The target is a nuclear transport factor 2 family protein from Flavobacterium.

Target sequence: MKIIIKFRFPMSNTIPRTHQDVILQAEIELLKALTNNDKELLEKVIHEDIVYTNENGETFIGRNKLQINDMKVMNITFLEILEREINIFNNVAIVNTLEKRDGTFLGIAFKANYRVTRTWKFYGKRWLLIAASTVLI

Starting nanobody, numbered sequentially along the chain: QVKLQESGGGLVQPGGSLRLSCASSVPTFTLYFMGWYRQAPGKQRELVAGIRRSGLLYYADSVKGRFTISRDDAKNTVFLQMNSLTTEDTAVYYCNALKREGGRLESYWGQGTQVTVSS

Backbone model:
Amino acid sequence: MKIIIKFRFPMSNTIPRTHQDVILQAEIELLKALTNNDKELLEKVIHEDIVYTNENGETFIGRNKLQINDMKVMNITFLEILEREINIFNNVAIVNTLEKRDGTFLGIAFKANYRVTRTWKFYGKRWLLIAASTVLI
Amino acid sequence: QVKLQESGGGLVQPGGSLRLSCASSVPTFTLYFMGWYRQAPGKQRELVAGIRRSGLLYYADSVKGRFTISRDDAKNTVFLQMNSLTTEDTAVYYCNALKREGGRLESYWGQGTQVTVSS
Repeated sequence: MKIIIKFRFPMSNTIPRTHQDVILQAEIELLKALTNNDKELLEKVIHEDIVYTNENGETFIGRNKLQINDMKVMNITFLEILEREINIFNNVAIVNTLEKRDGTFLGIAFKANYRVTRTWKFYGKRWLLIAASTVLI
Repeated sequence: QVKLQESGGGLVQPGGSLRLSCASSVPTFTLYFMGWYRQAPGKQRELVAGIRRSGLLYYADSVKGRFTISRDDAKNTVFLQMNSLTTEDTAVYYCNALKREGGRLESYWGQGTQVTVSS
């Protein structure tokens, strides 16, 4: 679908709570897999053709590109969600978060805050992450 | 492909300051990361300060509050301002850049510049 919406739907209680709970659980699984570097769990929650834009503005297509490029030099060891909004559009969910990430980069500890948008799509049995973008705050 | 040229090293007394420069042969906004490593005699090379393309800064604990890294993309140059120097800062300082080449991060190094802190 190529329809561009100039503004979002209101963040109201029109979204069923059980759908929000399912997306929240998917988010928890994703974040656990990322902080634990759990390759098997990542393959269960991330679509193989994911589109990802990192904090440097580089865009990658494909789950295998995510695991190879950044993990050799950076390791996220802790992630805390400071804000989360979930917007569900039938079988698509858009999650926006403010995240505090701790980790190491080239052996140096760092802490940073990120605004992250993640897009999930339901594939009949489970939700898969199909897009993500990250902005340093 | 990426050539890095350091300058600004030298001899300085304890408590003094130096500013290192590293000129890049390619636009600095295309580099994933630029940083300064140092190697003292008999020690391993260590990262002391770095800057990601996003602007995220990294400092080793031993230099926090004394060293400042900055990047001037108009000049394709990264700087390291070193204040309150001690003899423990004596080392060869190397400029490093990471550039994404075909999906992989490739590392490039300058020749190094000597910093000596001595009475």

All structures and changes in binding described here were predicted by computation, not measured.

## Variant 1: S54G/G103S

The binder's S54, in CDR2, lay against target E55 and hydrogen-bonded to it, while its backbone bonded to target N56. G103, in CDR3, had no consistent contact. With S54G/G103S, predicted binding was essentially unchanged, and the starting design remained the parent sequence.

Glycine kept the backbone bond but lost the contacts with E55, and the new serine only grazed target I68 and N69. Unless the two mutations offset each other, the hydroxyl at position 54 contributed little here.

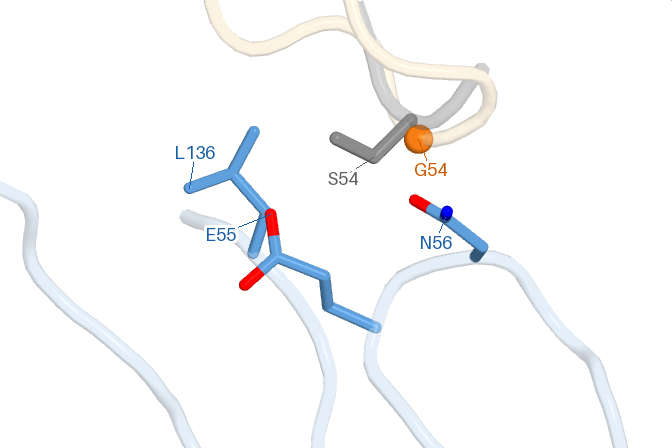
S54G beside target E55, N56 and L136, with the old side chain in gray, the new one in orange and target residues in blue. Each close-up shows one of several predicted models, with close polar atoms joined by dashes; a bond that most other predictions lack is treated as absent in the text.

## Variant 2: R53L

R53, in the binder's CDR2, rested against target N56. R53L came out level with the parent sequence in the prediction and was not kept. Leucine also rested on N56, suggesting that this contact did not need a positive charge.

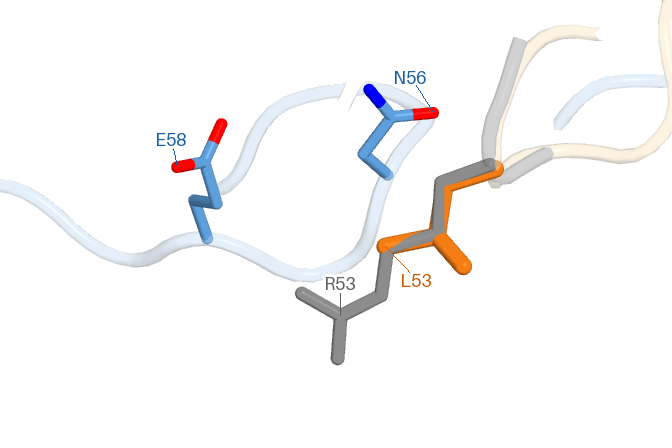
R53L with target N56 and E58.

## Variant 3: F33W/R53Y

The binder's F33, in CDR1, sat against target F105 and L106, and its R53 against target N56. F33W/R53Y was predicted to bind more weakly and was dropped.

Tyrosine still touched N56, while tryptophan met F105 and I108 instead of L106. Binder L47 also lost target L106, and binder Y58 lost target F105. The larger ring may have disturbed this hydrophobic cluster, although the tyrosine could share the blame.

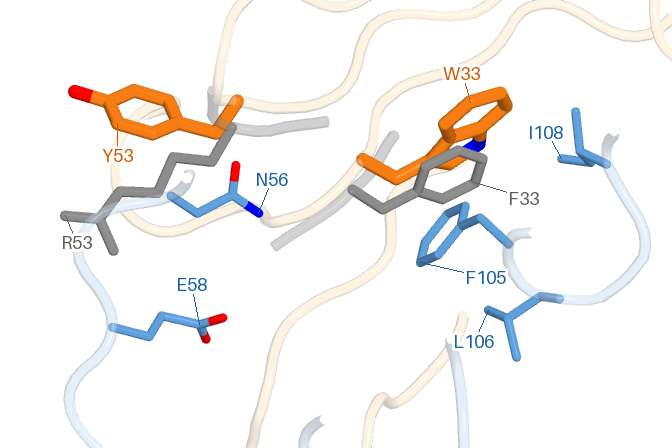
F33W/R53Y with target N56, E58, F105, L106 and I108.

## Variant 4: G103H

G103H put a ring on a CDR3 position that had no steady hold on the target. It made no appreciable difference to predicted binding, so the parent sequence stood. Histidine reached target K65, and binder Y32 gained a hydrogen bond to target D70, but these additions apparently counted for little.

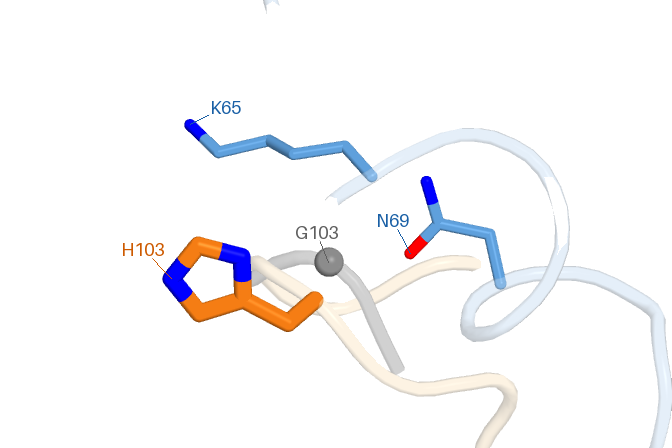
G103H with target K65 and N69.

## Variant 5: Y58L

The binder's Y58, in CDR2, covered the target's hydrophobic strand residues F105, I108 and F110. Y58L was predicted to bind more tightly and became the parent sequence.

Leucine touched F105 and I108, though not F110 in this model. Elsewhere, binder Y32 settled against target D70 with a hydrogen bond, and binder R53 formed a salt bridge with target E58. A smaller, fully nonpolar side chain may have fitted the patch better and let nearby loops adjust.

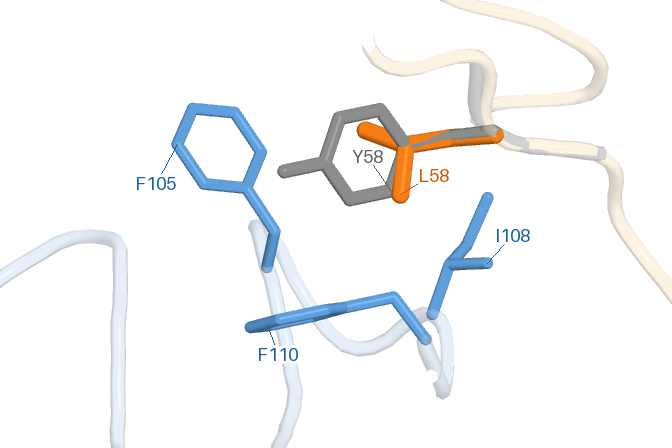
Y58L with target F105, I108 and F110.

## Variant 6: R52L/R104E

In CDR2, the binder's R52 formed a salt bridge with target E55 and leaned on target F105. In CDR3, R104 only brushed target N69. R52L/R104E came out ahead in the prediction, and both mutations joined Y58L in the parent sequence.

Leucine kept the F105 contact, and glutamate formed a salt bridge with K72 on a target helix. Binder R53 lost its bridge to target E58, but it and binder Y32 gained backbone hydrogen bonds with target N56. Leucine plausibly suited the aromatic surface better than a charged group, while glutamate complemented the lysine. Neither was tested alone, so the credit cannot be divided.

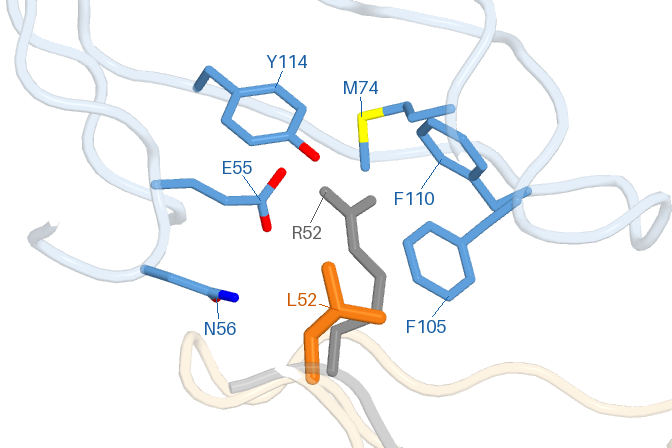
R52L with target E55, N56, M74, F105, F110 and Y114.

## Variant 7: R53L/S54T

Binder R53 now made two hydrogen bonds with target N56. Binder S54 bonded to target E55 and N56 and also touched L136. R53L/S54T was predicted to diminish binding sharply and was discarded.

Both new residues still touched the target, but all those hydrogen bonds disappeared, as did the one from binder Y32 to N56. Threonine's branch may have crowded the loop. R53L had been harmless earlier, but that was before R53 made these bonds, so either mutation could have been responsible.

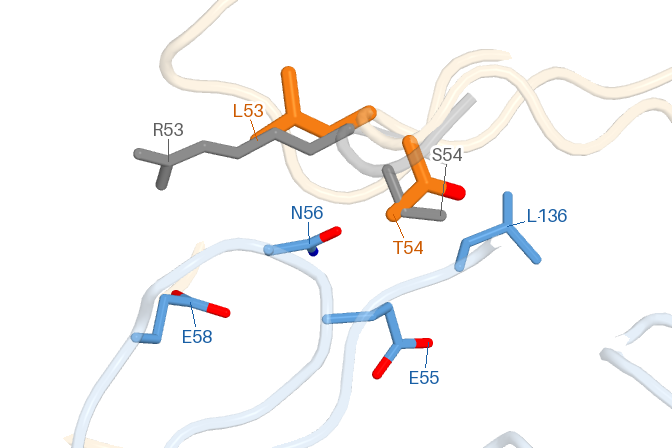
R53L/S54T with target E55, N56, E58 and L136.

## Variant 8: F33A

F33A cut the binder's ring against target F105 and L106 down to a methyl group. The variant fell far behind in the prediction and was not kept. No reliable bound structure emerged, so its contacts could not be read, but the ring was probably a hydrophobic anchor.

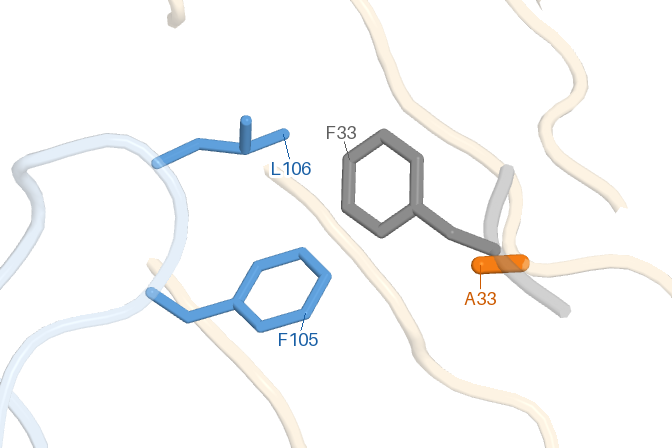
F33A laid onto the parent sequence's pose, with target F105 and L106.

## Variant 9: G55E/L105Y

The binder's G55, in CDR2, skimmed target L136, and its L105, in CDR3, rested on target V73. G55E/L105Y was predicted to bind much more weakly and was set aside.

The new residues made the same contacts as the old, while binder R53 lost a backbone bond to target N56 and binder S54 gained a bond to it. These shifts hardly explain so large a drop. Glycine can adopt backbone angles that other residues resist, so replacing it may have strained CDR2, though the tyrosine could also have mattered.

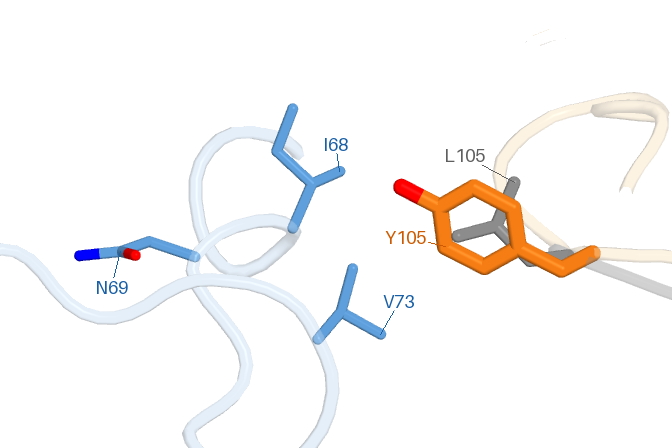
L105Y with target I68, N69 and V73.

## Variant 10: L98M

L98, in the binder's CDR3, only just reached target L106. L98M left predicted binding about where it was and was not carried forward. The longer, flexible methionine made fuller contact with L106, perhaps too small a gain to offset the cost of holding it still.

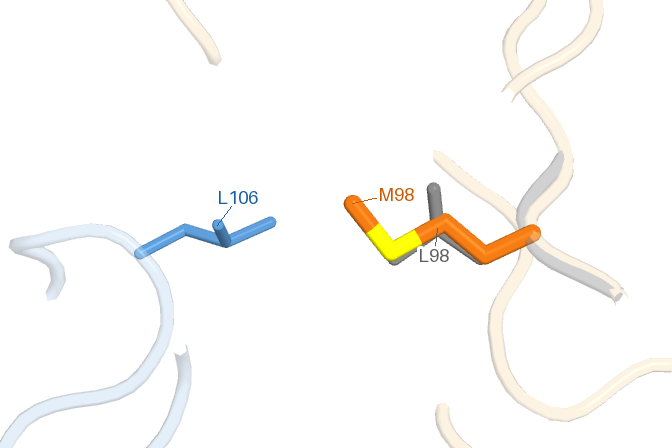
L98M with target L106.

## Variant 11: G55Q/L56I

Binder G55 lightly touched target L136, and the neighboring binder L56 lay on target F110 and L136. G55Q/L56I came out far behind in the prediction, leaving the parent sequence in place.

Glutamine found no steady partner, while isoleucine kept both contacts and added target A112. Binder Y32 and R53 lost backbone bonds to target N56, and binder S54 lost its bond to target E55. This again fitted a loop that needed its glycine, although isoleucine's branching might have contributed.

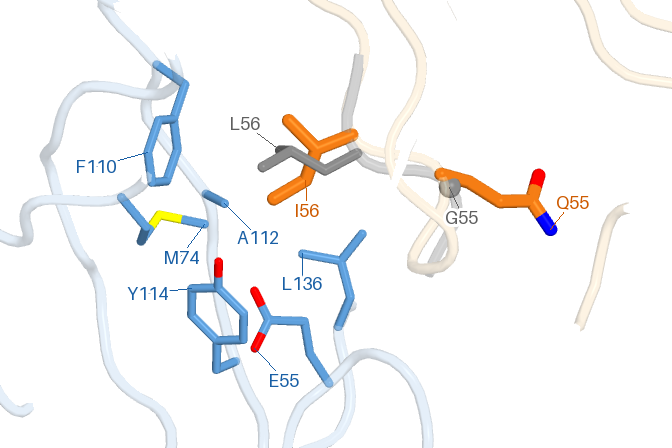
G55Q/L56I with target E55, F110, A112 and L136 among the surrounding residues.

## Variant 12: L56Y

L56Y placed an aromatic ring where the binder's leucine met target F110 and L136. It was predicted to diminish binding and was dropped.

Tyrosine kept those contacts, added target K111 and A112, and hydrogen-bonded to the K111 backbone. However, binder Y32 and R53 lost backbone bonds to target N56, and binder L58 lost a contact with F110 that it made in the current parent sequence. The ring probably gained its own contacts by displacing its neighbors.

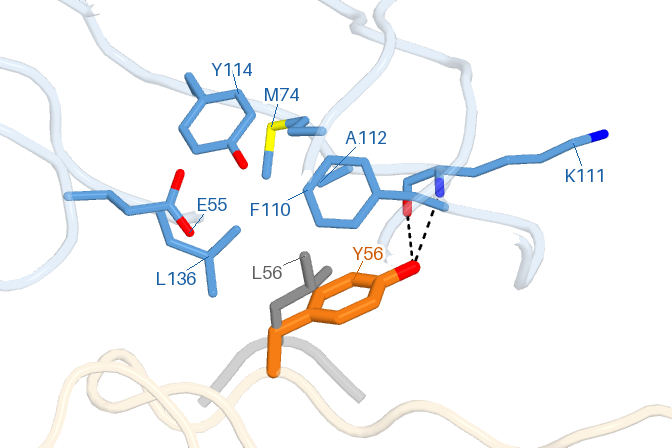
L56Y with target F110, K111, A112 and L136 among the surrounding residues.

## Variant 13: G55V/L98V

Binder G55 and L98 made only glancing contacts, with target L136 and L106 respectively. G55V/L98V was predicted to bind far more weakly and was discarded.

The complex could not be modelled with confidence. Valine is poorly suited to backbone shapes that favor glycine, making G55V a reasonable suspect, but the shorter side chain at position 98 was never tested alone.

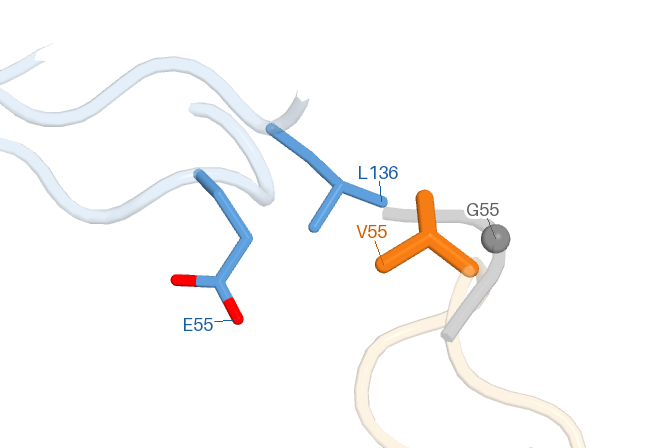
G55V with target E55 and L136.

## Variant 14: F33S

F33S swapped the binder's ring on target F105 and L106 for a small polar group. Predicted binding diminished greatly, and the parent sequence was retained.

Serine lost both contacts and merely grazed target N56. Binder Y32 also came away from F105, and both it and binder R53 lost backbone bonds to N56. Together with the alanine result, this suggested that the ring both covered the hydrophobic patch and supported the residues around it.

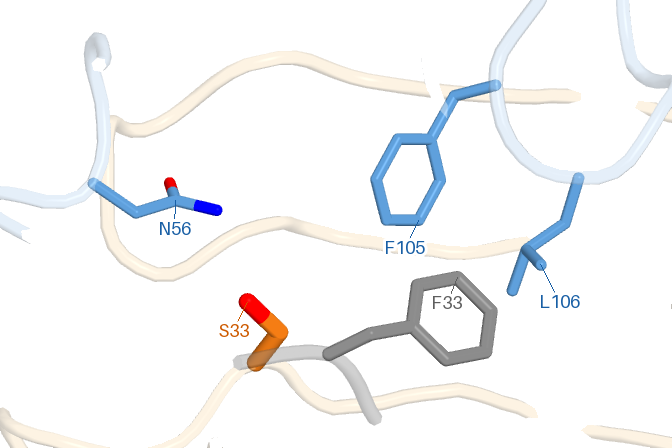
F33S with target N56, F105 and L106.

## Variant 15: R53S/G103L

Binder R53 was hydrogen-bonded to target N56, and in this parent sequence the backbone of binder G103 bonded to target N69. R53S/G103L finished roughly even in the prediction and was not adopted.

Serine still touched and hydrogen-bonded to N56, and binder S54 gained contacts there too. Leucine traded the N69 bond for contact with target F60 and K65. Replacement contacts may have balanced the losses, and arginine itself appeared dispensable at position 53.

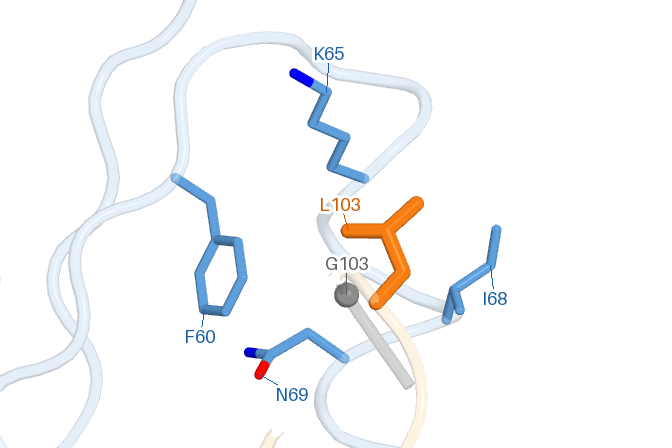
G103L with target F60, K65, I68 and N69.

## Variant 16: R53L/G55L

R53L/G55L replaced the binder's arginine bonded to target N56 and its glycine near target L136. The pair came out far behind in the prediction and was not kept.

Both leucines touched L136, and the one at position 53 also met target E55 and N56. Yet the bonds from binder positions 32 and 53 to N56 vanished, binder S54 lost its bond to E55, and binder F33 left target L106. The added nonpolar contact likely came with a distorted CDR2, to which either mutation could have contributed.

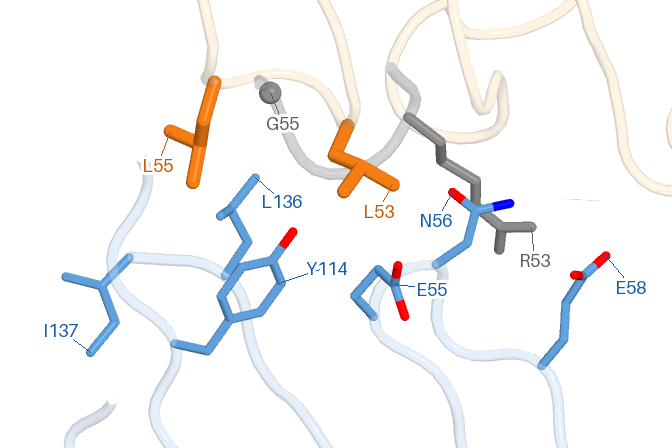
R53L/G55L with target E55, N56, E58 and L136 among the surrounding residues.

## Variant 17: L58S

The binder's L58 spanned target F105, I108 and F110. L58S was predicted to bind much more weakly and was dropped.

Serine reached only F105, while binder Y32 lost its contact with that residue and binder R53 lost a backbone bond to target N56. Going smaller than tyrosine had helped, but serine was probably too short and polar to cover this patch.

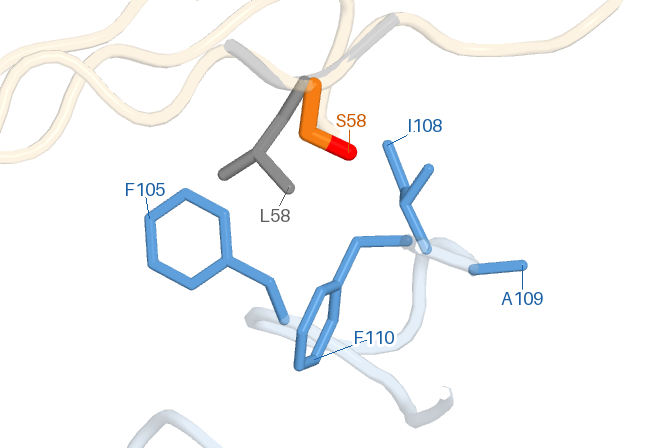
L58S with target F105, I108, A109 and F110.

## What the target wants from a binder

The best design was variant 6, carrying R52L/Y58L/R104E. It was predicted to bind far more tightly than the starting nanobody, with a confidently modelled interface.

Final sequence: QVKLQESGGGLVQPGGSLRLSCASSVPTFTLYFMGWYRQAPGKQRELVAGILRSGLLLYADSVKGRFTISRDDAKNTVFLQMNSLTTEDTAVYYCNALKREGGELESYWGQGTQVTVSS

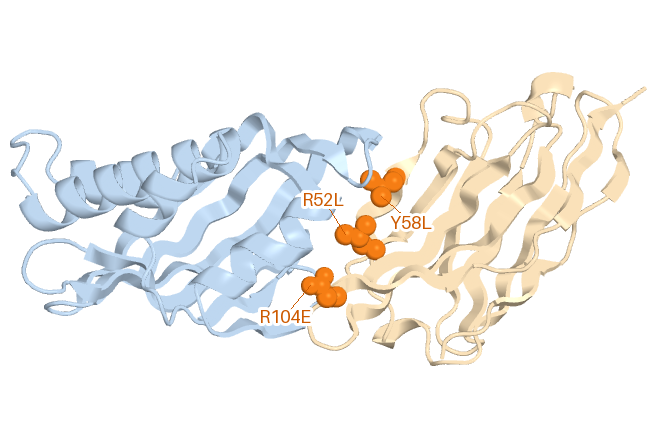
The final complex, with the target in pale blue, the binder in pale orange and the side chains that differ from the start as orange spheres.

The predictions favor well-fitted hydrophobic cover for target F105, L106, I108, F110 and L136, supplied by binder F33, L47, L52, L56 and L58. Phenylalanine was best among the residues tried at position 33, and leucine at 56 and 58. Small replacements at 33 or 58 were very costly, while bulkier rings added no predicted benefit.

They also favor preserving the hydrogen bonds from binder Y32, R53 and S54 to the target's E55 and N56 loop. Binder G55 is best left alone: every variant that replaced it fell far behind, although each carried a second mutation. The same caution applies to leucine at binder position 53 once these bonds have formed, and to threonine at 54.

In CDR3, the favored design paired binder R100 with target E58 and D70, binder E104 with target K72, and binder L105 with target V73. Binder position 103 tolerated several side chains, and position 98 accepted methionine, without predicted gain. Above all, the predictions argue against adding contacts at one position at the expense of the hydrophobic fit and hydrogen bonds around it.